Engineer: What is the target, and where does the antibody sit on it?

Analyst: It is a phage tail assembly protein from Thermodesulfobacteriota, possibly just one domain. The site spans helices, strands and loops, and includes several acidic side chains. Both the structures and the binding verdicts here are computed, with nothing measured.

Engineer: The target sequence is: MRTVDIELKYPVTVDGHEYKKLSMRAPKVRDQIVAQKASGKEEMELTLFANLCEITPDVLEELELADYSQLHSAYHDFLS

The starting Fv, numbered sequentially along each chain, is: VH: QVQLQESGPGLVKPSETLSLTCTVSGGSVRYHYLSWIRQPPGKGLEWIGYIDLYGGTNYNPSLRSRVTISVDTSKNQFSLKLSSVTAADTAVYYCARVTLSRYRGGFSIAIWGQGTMVTVSS VL: DIQMTQSPSSLSASVGDRVTITCQASQDISSFLNWYQQKPGKAPKLLIYDASSLLTGVPSRFSGSGSGTDFTFTISSLQPEDIATYYCQQGGGLPLTFGLGTKVDIK

Predicted structure:
Amino acid sequence: MRTVDIELKYPVTVDGHEYKKLSMRAPKVRDQIVAQKASGKEEMELTLFANLCEITPDVLEELELADYSQLHSAYHDFLS
Amino acid sequence: QVQLQESGPGLVKPSETLSLTCTVSGGSVRYHYLSWIRQPPGKGLEWIGYIDLYGGTNYNPSLRSRVTISVDTSKNQFSLKLSSVTAADTAVYYCARVTLSRYRGGFSIAIWGQGTMVTVSS
Amino acid sequence: DIQMTQSPSSLSASVGDRVTITCQASQDISSFLNWYQQKPGKAPKLLIYDASSLLTGVPSRFSGSGSGTDFTFTISSLQPEDIATYYCQQGGGLPLTFGLGTKVDIK
């Protein structure tokens, strides 16, 4: 399974759990289908990335934008 | 601060359905794994099941035929129904919010309700 | 189902003692092992997740180690407020399963 690690510049804590690193797996069509059940485009992307990182979306909501941008870049790299 | 509070009847007759509601405050039921766990008096903990981010359910095989977990997002609540109860179902029932462990999809339970005692007796 | 064998079932120790509790899984659960503290009449409280990660706000005298099937929970210096029952729980497979608990008392 193809994965990439994303080291967070600004670790986050959600429900007492600290996240210093996320690990994104390569997206499949099934992942997009599951994420399309979300109620909006913004929620769809958040849900997709949360599924690929195997976490709940509230963790990603707490990221600084610089770290979220790293997830975007990682996702893009999988598509090329 | 997210808080979970169980509510429902403390006494249920044998063969009836146990029905509990968990009210979430300081946070939302949306986009979380929501779970029920029980503990018979003086005994250990038994996971009943959860409802996932998309409304899918997963139940302990030992209880699966009798369990329904559901979410009402408009009320910010989730519920447990356990049918055909017997004295063996007497326990403290906890609602909980499950947290994914990073990397591999492991599950931990950081947010618990206070618990509610349910006694099954004639 | 993944069975969790926890030992000892109870122990007594003096304030300041090092306390060790073990938990063995019936199959490999990687590091997906959590430790809880439960005081009478209260809900369990998560102390350690992912085998060794301390939950935010939990005192540093609590620690965990292990991977695979064998796990250890340690209180480096037992305090009076640590009197409780401790449970391990595997989070790697469904159904989620718990050890039977270790009751810790002060003597």

What happens with heavy-chain R102F and S108Q?

Analyst: This variant is far less likely to bind, by the model. Originally, S108 hydrogen-bonds to target H17, while R102 has no stable partner. The variant has no reliable placement, so contacts cannot say which substitution hurts. The starting design remains the incumbent, our best so far.

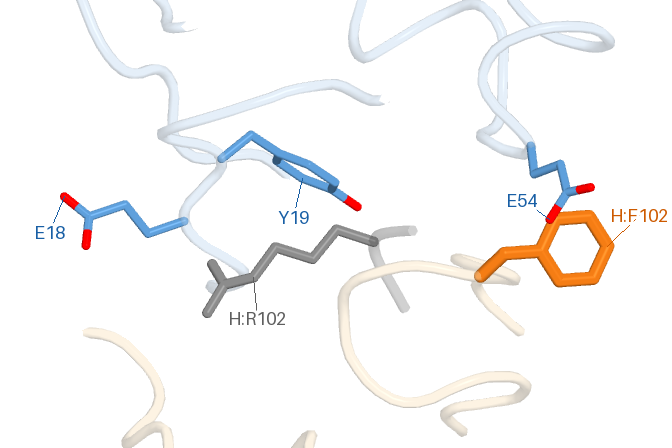
Heavy-chain R102F, overlaid on the earlier pose near target E18, Y19 and E54, with the old side chain gray, the new orange and the target blue. In every panel, a dashed line is a polar contact in that particular model; the discussion ignores those that don't recur across predictions.

Engineer: And light-chain Y49I with L55F?

Analyst: Predicted binding is much weaker, so neither stays. Framework Y49 rests against target H17 and hydrogen-bonds to the E18 backbone, while L55 in CDR-L2 lies against G16 and H17. Reshaping both may spoil that fit, but the new pose is too uncertain to tell.

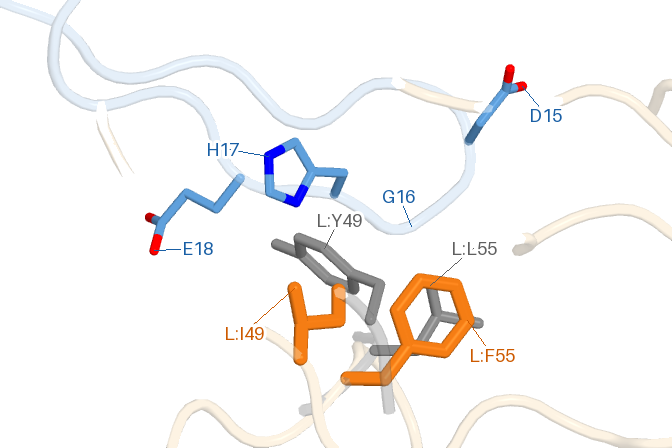
Light-chain Y49I and L55F beside target D15, G16, H17 and E18.

Engineer: What about heavy-chain H32R, R97K and L100Y?

Analyst: The variant is predicted to bind more tightly and becomes the incumbent. In CDR-H1, R32 keeps histidine's contact with target D58 and adds a salt bridge to E61. In CDR-H3, K97 bridges both D15 and D58, where arginine reaches only D15. Y100 trades a hydrogen bond with target Y19 for a backbone one with T56. The extra charge pairing plausibly helps, though the three share the credit.

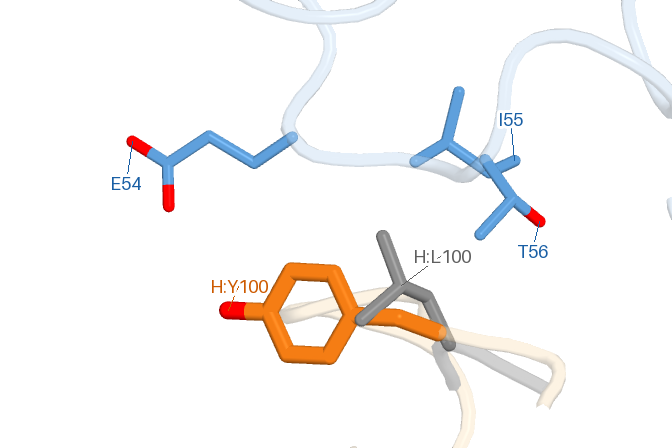
Heavy-chain L100Y near target E54, I55 and T56.

Engineer: How does heavy-chain Y31D with light-chain Y49F fare?

Analyst: By the model, it is much less likely to bind, and we drop it. Y31 lies against target E43, L46, P57 and E61, so aspartate there could be repelled by the glutamates. F49 lacks the hydroxyl for bonding to E18. Without a trustworthy pose, either explanation is tentative.

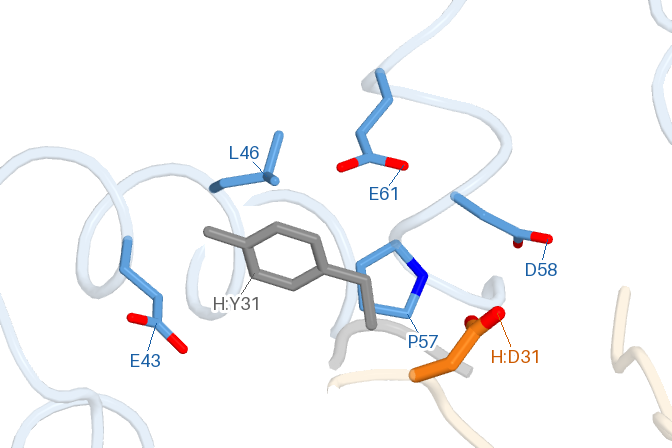
Heavy-chain Y31D, overlaid on the earlier pose near target E43, L46, P57, D58 and E61.

Engineer: And heavy-chain R102D alone?

Analyst: It is predicted to bind more weakly, so arginine stays. In the incumbent, R102 forms a salt bridge with target E54. Aspartate preserves the backbone hydrogen bond but sets two negative charges together, the likely cost. Neighboring heavy-chain Y103 also loses contact with target S23.

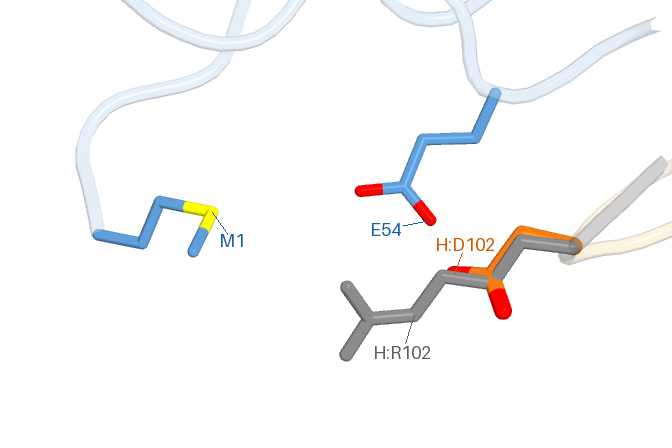
Heavy-chain R102D with target M1 and E54.

Engineer: What of heavy-chain R32Q and R104S, plus light-chain Y49R?

Analyst: The modelled chance of binding falls sharply, and the incumbent stands. Glutamine cannot make R32's salt bridge to target E61. R104 and Y49 both hydrogen-bond to the E18 backbone, and they rest on Y19 and H17 respectively. All that is at risk, but no dependable pose emerges to show what gives way.

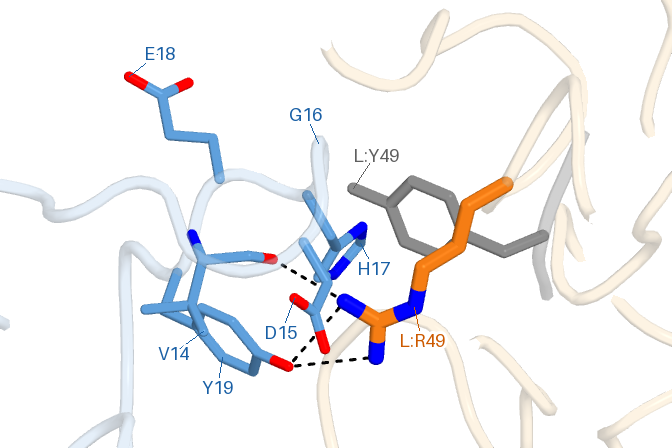
Light-chain Y49R beside the target stretch from V14 to Y19.

Engineer: What do heavy-chain D52Y and S108D do?

Analyst: They give a new incumbent, predicted to bind far more tightly. In CDR-H2, D52 has no lasting contact, whereas tyrosine lies against target P57; aromatic rings often pair well with proline. D108 keeps serine's hydrogen bond to H17 and adds packing. Nearby, heavy-chain Y54 shifts from V34 toward A38 and bonds to E43, while L53 leaves P57. Either substitution could drive the gain.

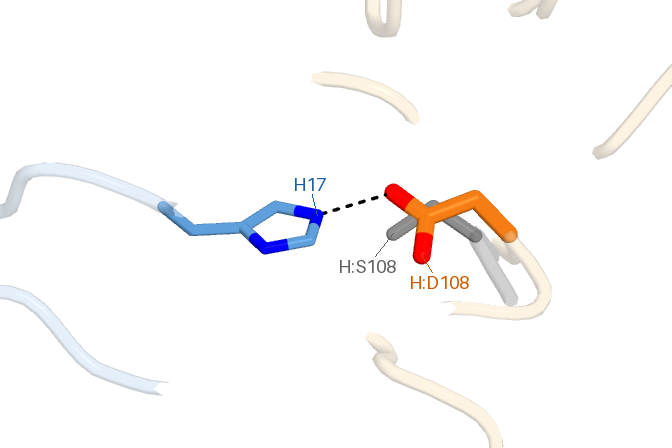
Heavy-chain S108D beside target H17.

Engineer: How about heavy-chain R104V with light-chain T56N?

Analyst: That pair is less likely to bind, by the model, and is set aside. V104 still touches target Y19 but loses the hydrogen bond to E18. N56 retains only the backbone-to-backbone bond with G16, giving up threonine's other bond and its packing. Both probably loosen the hold on this stretch.

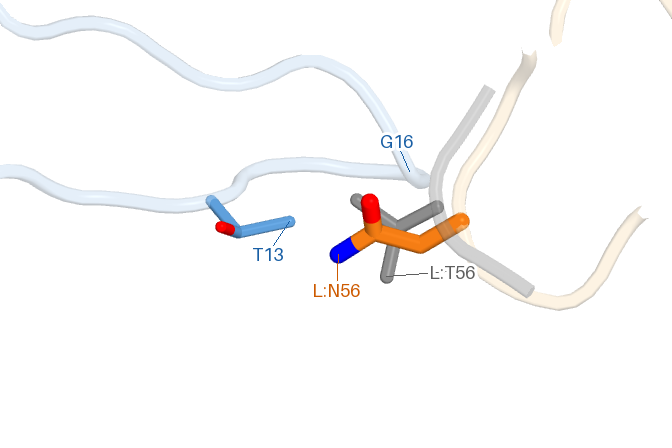
Light-chain T56N near target T13 and G16.

Engineer: And heavy-chain L53V with S101N?

Analyst: Tighter binding is predicted, and both carry forward. Serine only grazes target E54 and I55, while the longer asparagine settles against I55. Neither leucine nor valine at 53 holds a contact here, so any contribution from that substitution is unexplained.

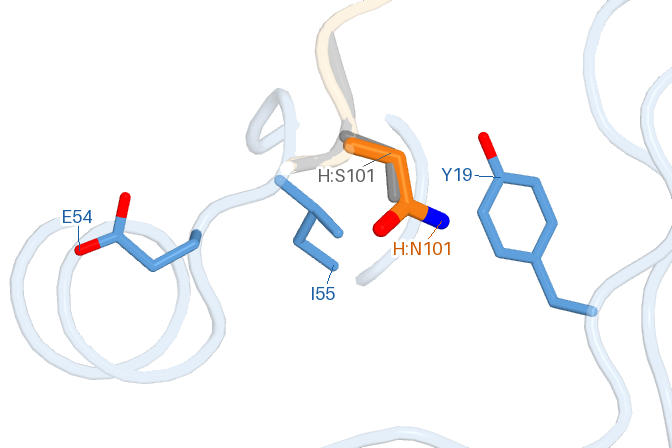
Heavy-chain S101N near target Y19, E54 and I55.

Engineer: What follows from heavy-chain R32F and Y100N?

Analyst: The model expects weaker binding, so both are discarded. F32 still touches target D58 but cannot make arginine's salt bridges to D58 and E61. N100 bonds to the E54 backbone, yet loses tyrosine's packing on E54 and I55 and its bond with T56. Heavy-chain Y31 and R102 also lose backbone bonds, suggesting both loops sit less snugly.

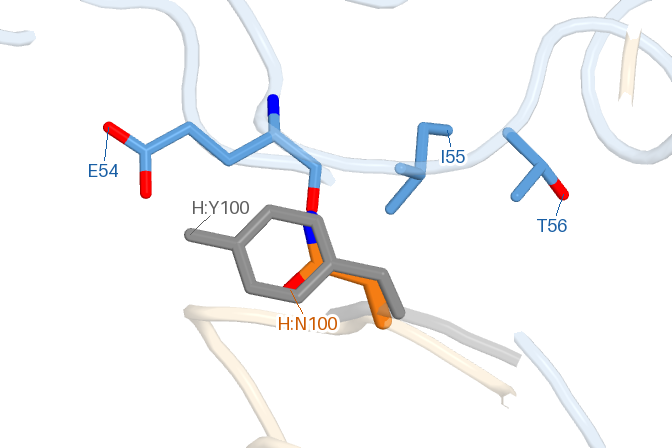
Heavy-chain Y100N near target E54, I55 and T56.

Engineer: And reverting with heavy-chain R32H and N101S?

Analyst: Binding becomes less likely, by the model, leaving the incumbent in place. Histidine offers target D58 a hydrogen bond instead of arginine's two salt bridges, and serine again only brushes I55. Heavy-chain Y31 loses its backbone bond with D58 too. This fits a preference for positive charge at 32, without isolating it.

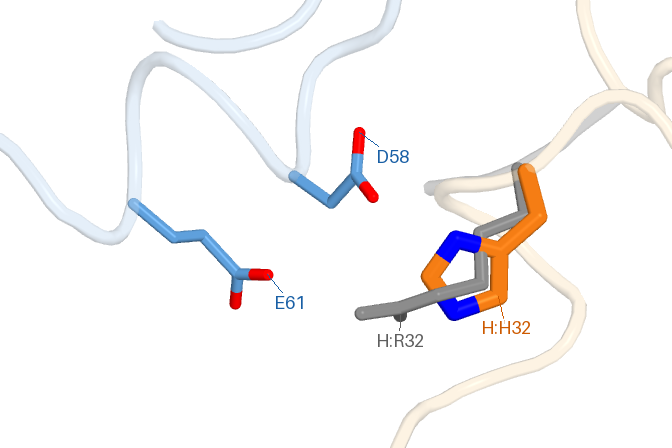
Heavy-chain R32H with target D58 and E61.

Engineer: What about heavy-chain Y54L and K97R?

Analyst: This variant is predicted to bind much more weakly and is rejected. Leucine keeps contact with target A38 and T47 but loses K37 and E43, including tyrosine's hydrogen bond. R97 bridges D15 but misses D58. Even with equal charge, lysine may fit better between those aspartates.

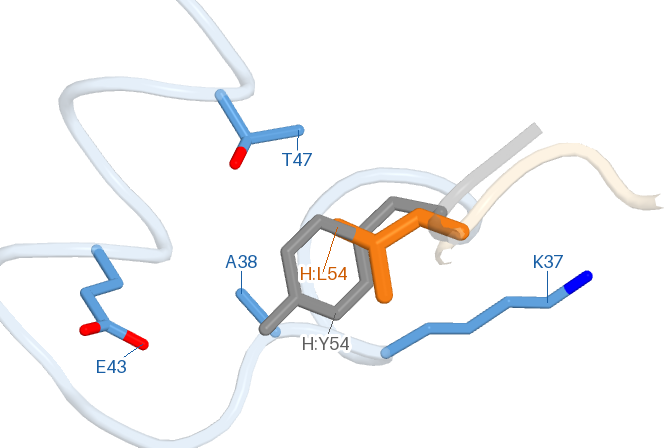
Heavy-chain Y54L near target K37, A38, E43 and T47.

Engineer: How do heavy-chain Y52T and N101H go with light-chain L55Q?

Analyst: Together they make binding far less likely, by the model, and none is kept. T52 loses target P57, and light-chain Y49 loses its bond to E18. Yet H101 adds contact with Y19, and Q55 swaps packing on H17 for hydrogen bonds to H17 and the D15 backbone. The lost nonpolar packing may outweigh those additions.

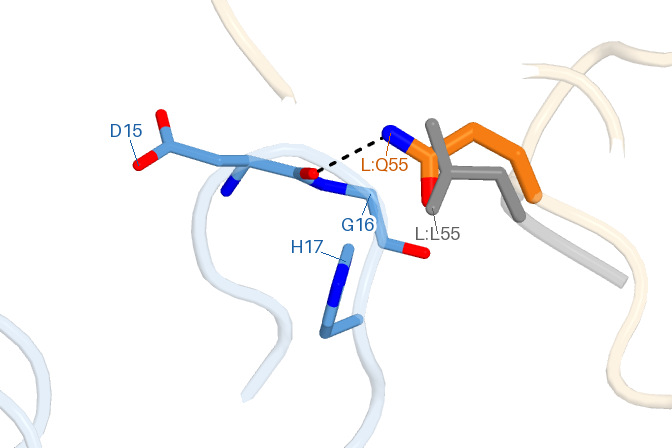
Light-chain L55Q beside target D15, G16 and H17.

Engineer: And light-chain Y49F by itself?

Analyst: Predicted binding is essentially unchanged, and tyrosine stays. Phenylalanine still rests on target H17 without bonding to E18, so the hydroxyl looks dispensable. That points toward heavy-chain Y31D as the trouble in the earlier pair, although the background has since changed.

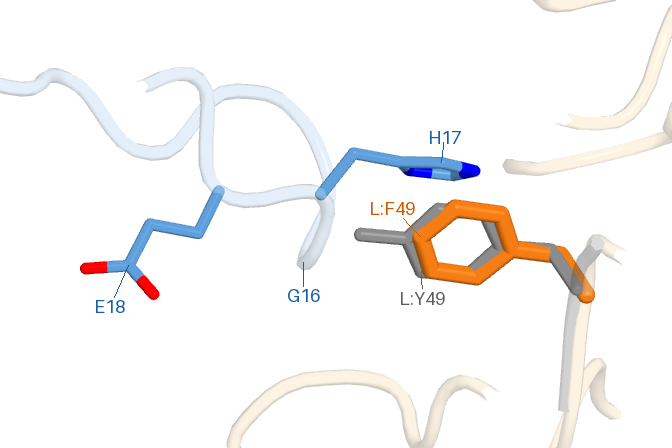
Light-chain Y49F near target G16, H17 and E18.

Engineer: What does heavy-chain Y31R do?

Analyst: It is predicted to bind more tightly and takes over as incumbent. Arginine preserves tyrosine's packing on target L46, P57 and E61 and the backbone bond with D58, while adding salt bridges to E43 and E61. A long chain with a positive tip seems to suit this partly nonpolar, partly acidic patch.

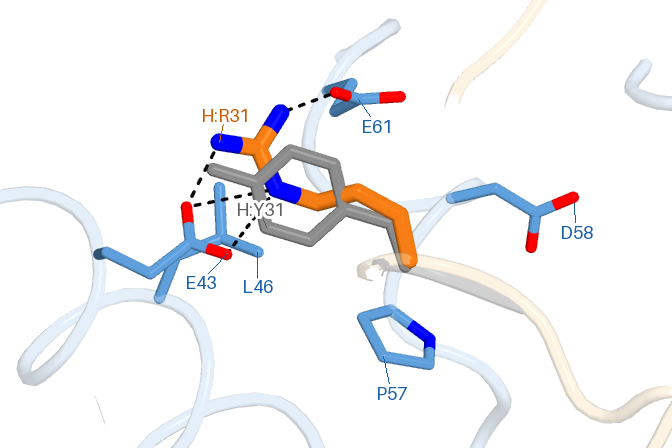
Heavy-chain Y31R among target E43, L46, P57, D58 and E61.

Engineer: Which design is best overall?

Analyst: That one, which has a confident modelled interface and is predicted to bind far more tightly than the start. It carries heavy-chain Y31R, H32R, D52Y, L53V, R97K, L100Y, S101N and S108D: VH: QVQLQESGPGLVKPSETLSLTCTVSGGSVRRRYLSWIRQPPGKGLEWIGYIYVYGGTNYNPSLRSRVTISVDTSKNQFSLKLSSVTAADTAVYYCAKVTYNRYRGGFDIAIWGQGTMVTVSS VL: DIQMTQSPSSLSASVGDRVTITCQASQDISSFLNWYQQKPGKAPKLLIYDASSLLTGVPSRFSGSGSGTDFTFTISSLQPEDIATYYCQQGGGLPLTFGLGTKVDIK

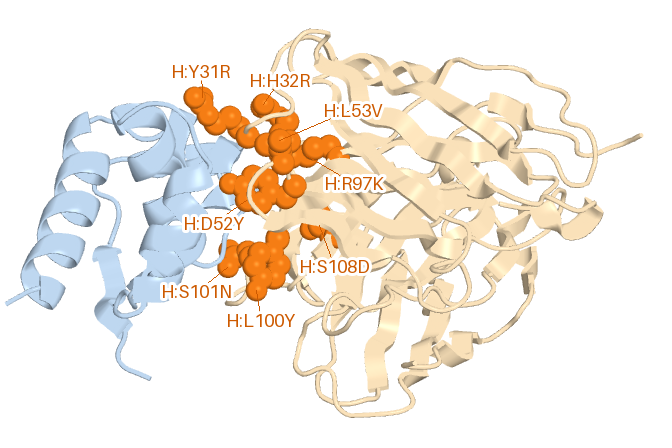
The final complex, with the target pale blue, the binder pale orange and side chains that differ from the start as orange spheres.

Engineer: So what does this target want?

Analyst: The predictions favor positive charges facing its acids: heavy-chain R31 at E43 and E61, R32 at D58, K97 between D15 and D58, and R102 at E54. They favor heavy-chain tyrosines at 52, 54 and 100 against P57, the helical patch around E43, and E54 through T56, with N101 on I55. Target G16 through E18 appears best served by heavy-chain R104 and D108, an aromatic ring at light-chain 49, and light-chain L55 and T56.

They argue against acids at heavy-chain 102 and probably 31, removing the charge at 32, and shrinking those heavy-chain tyrosines. Only the preferences for R31 and R102, and the tolerance of light-chain F49, rest on single substitutions; the others are inferred from combinations.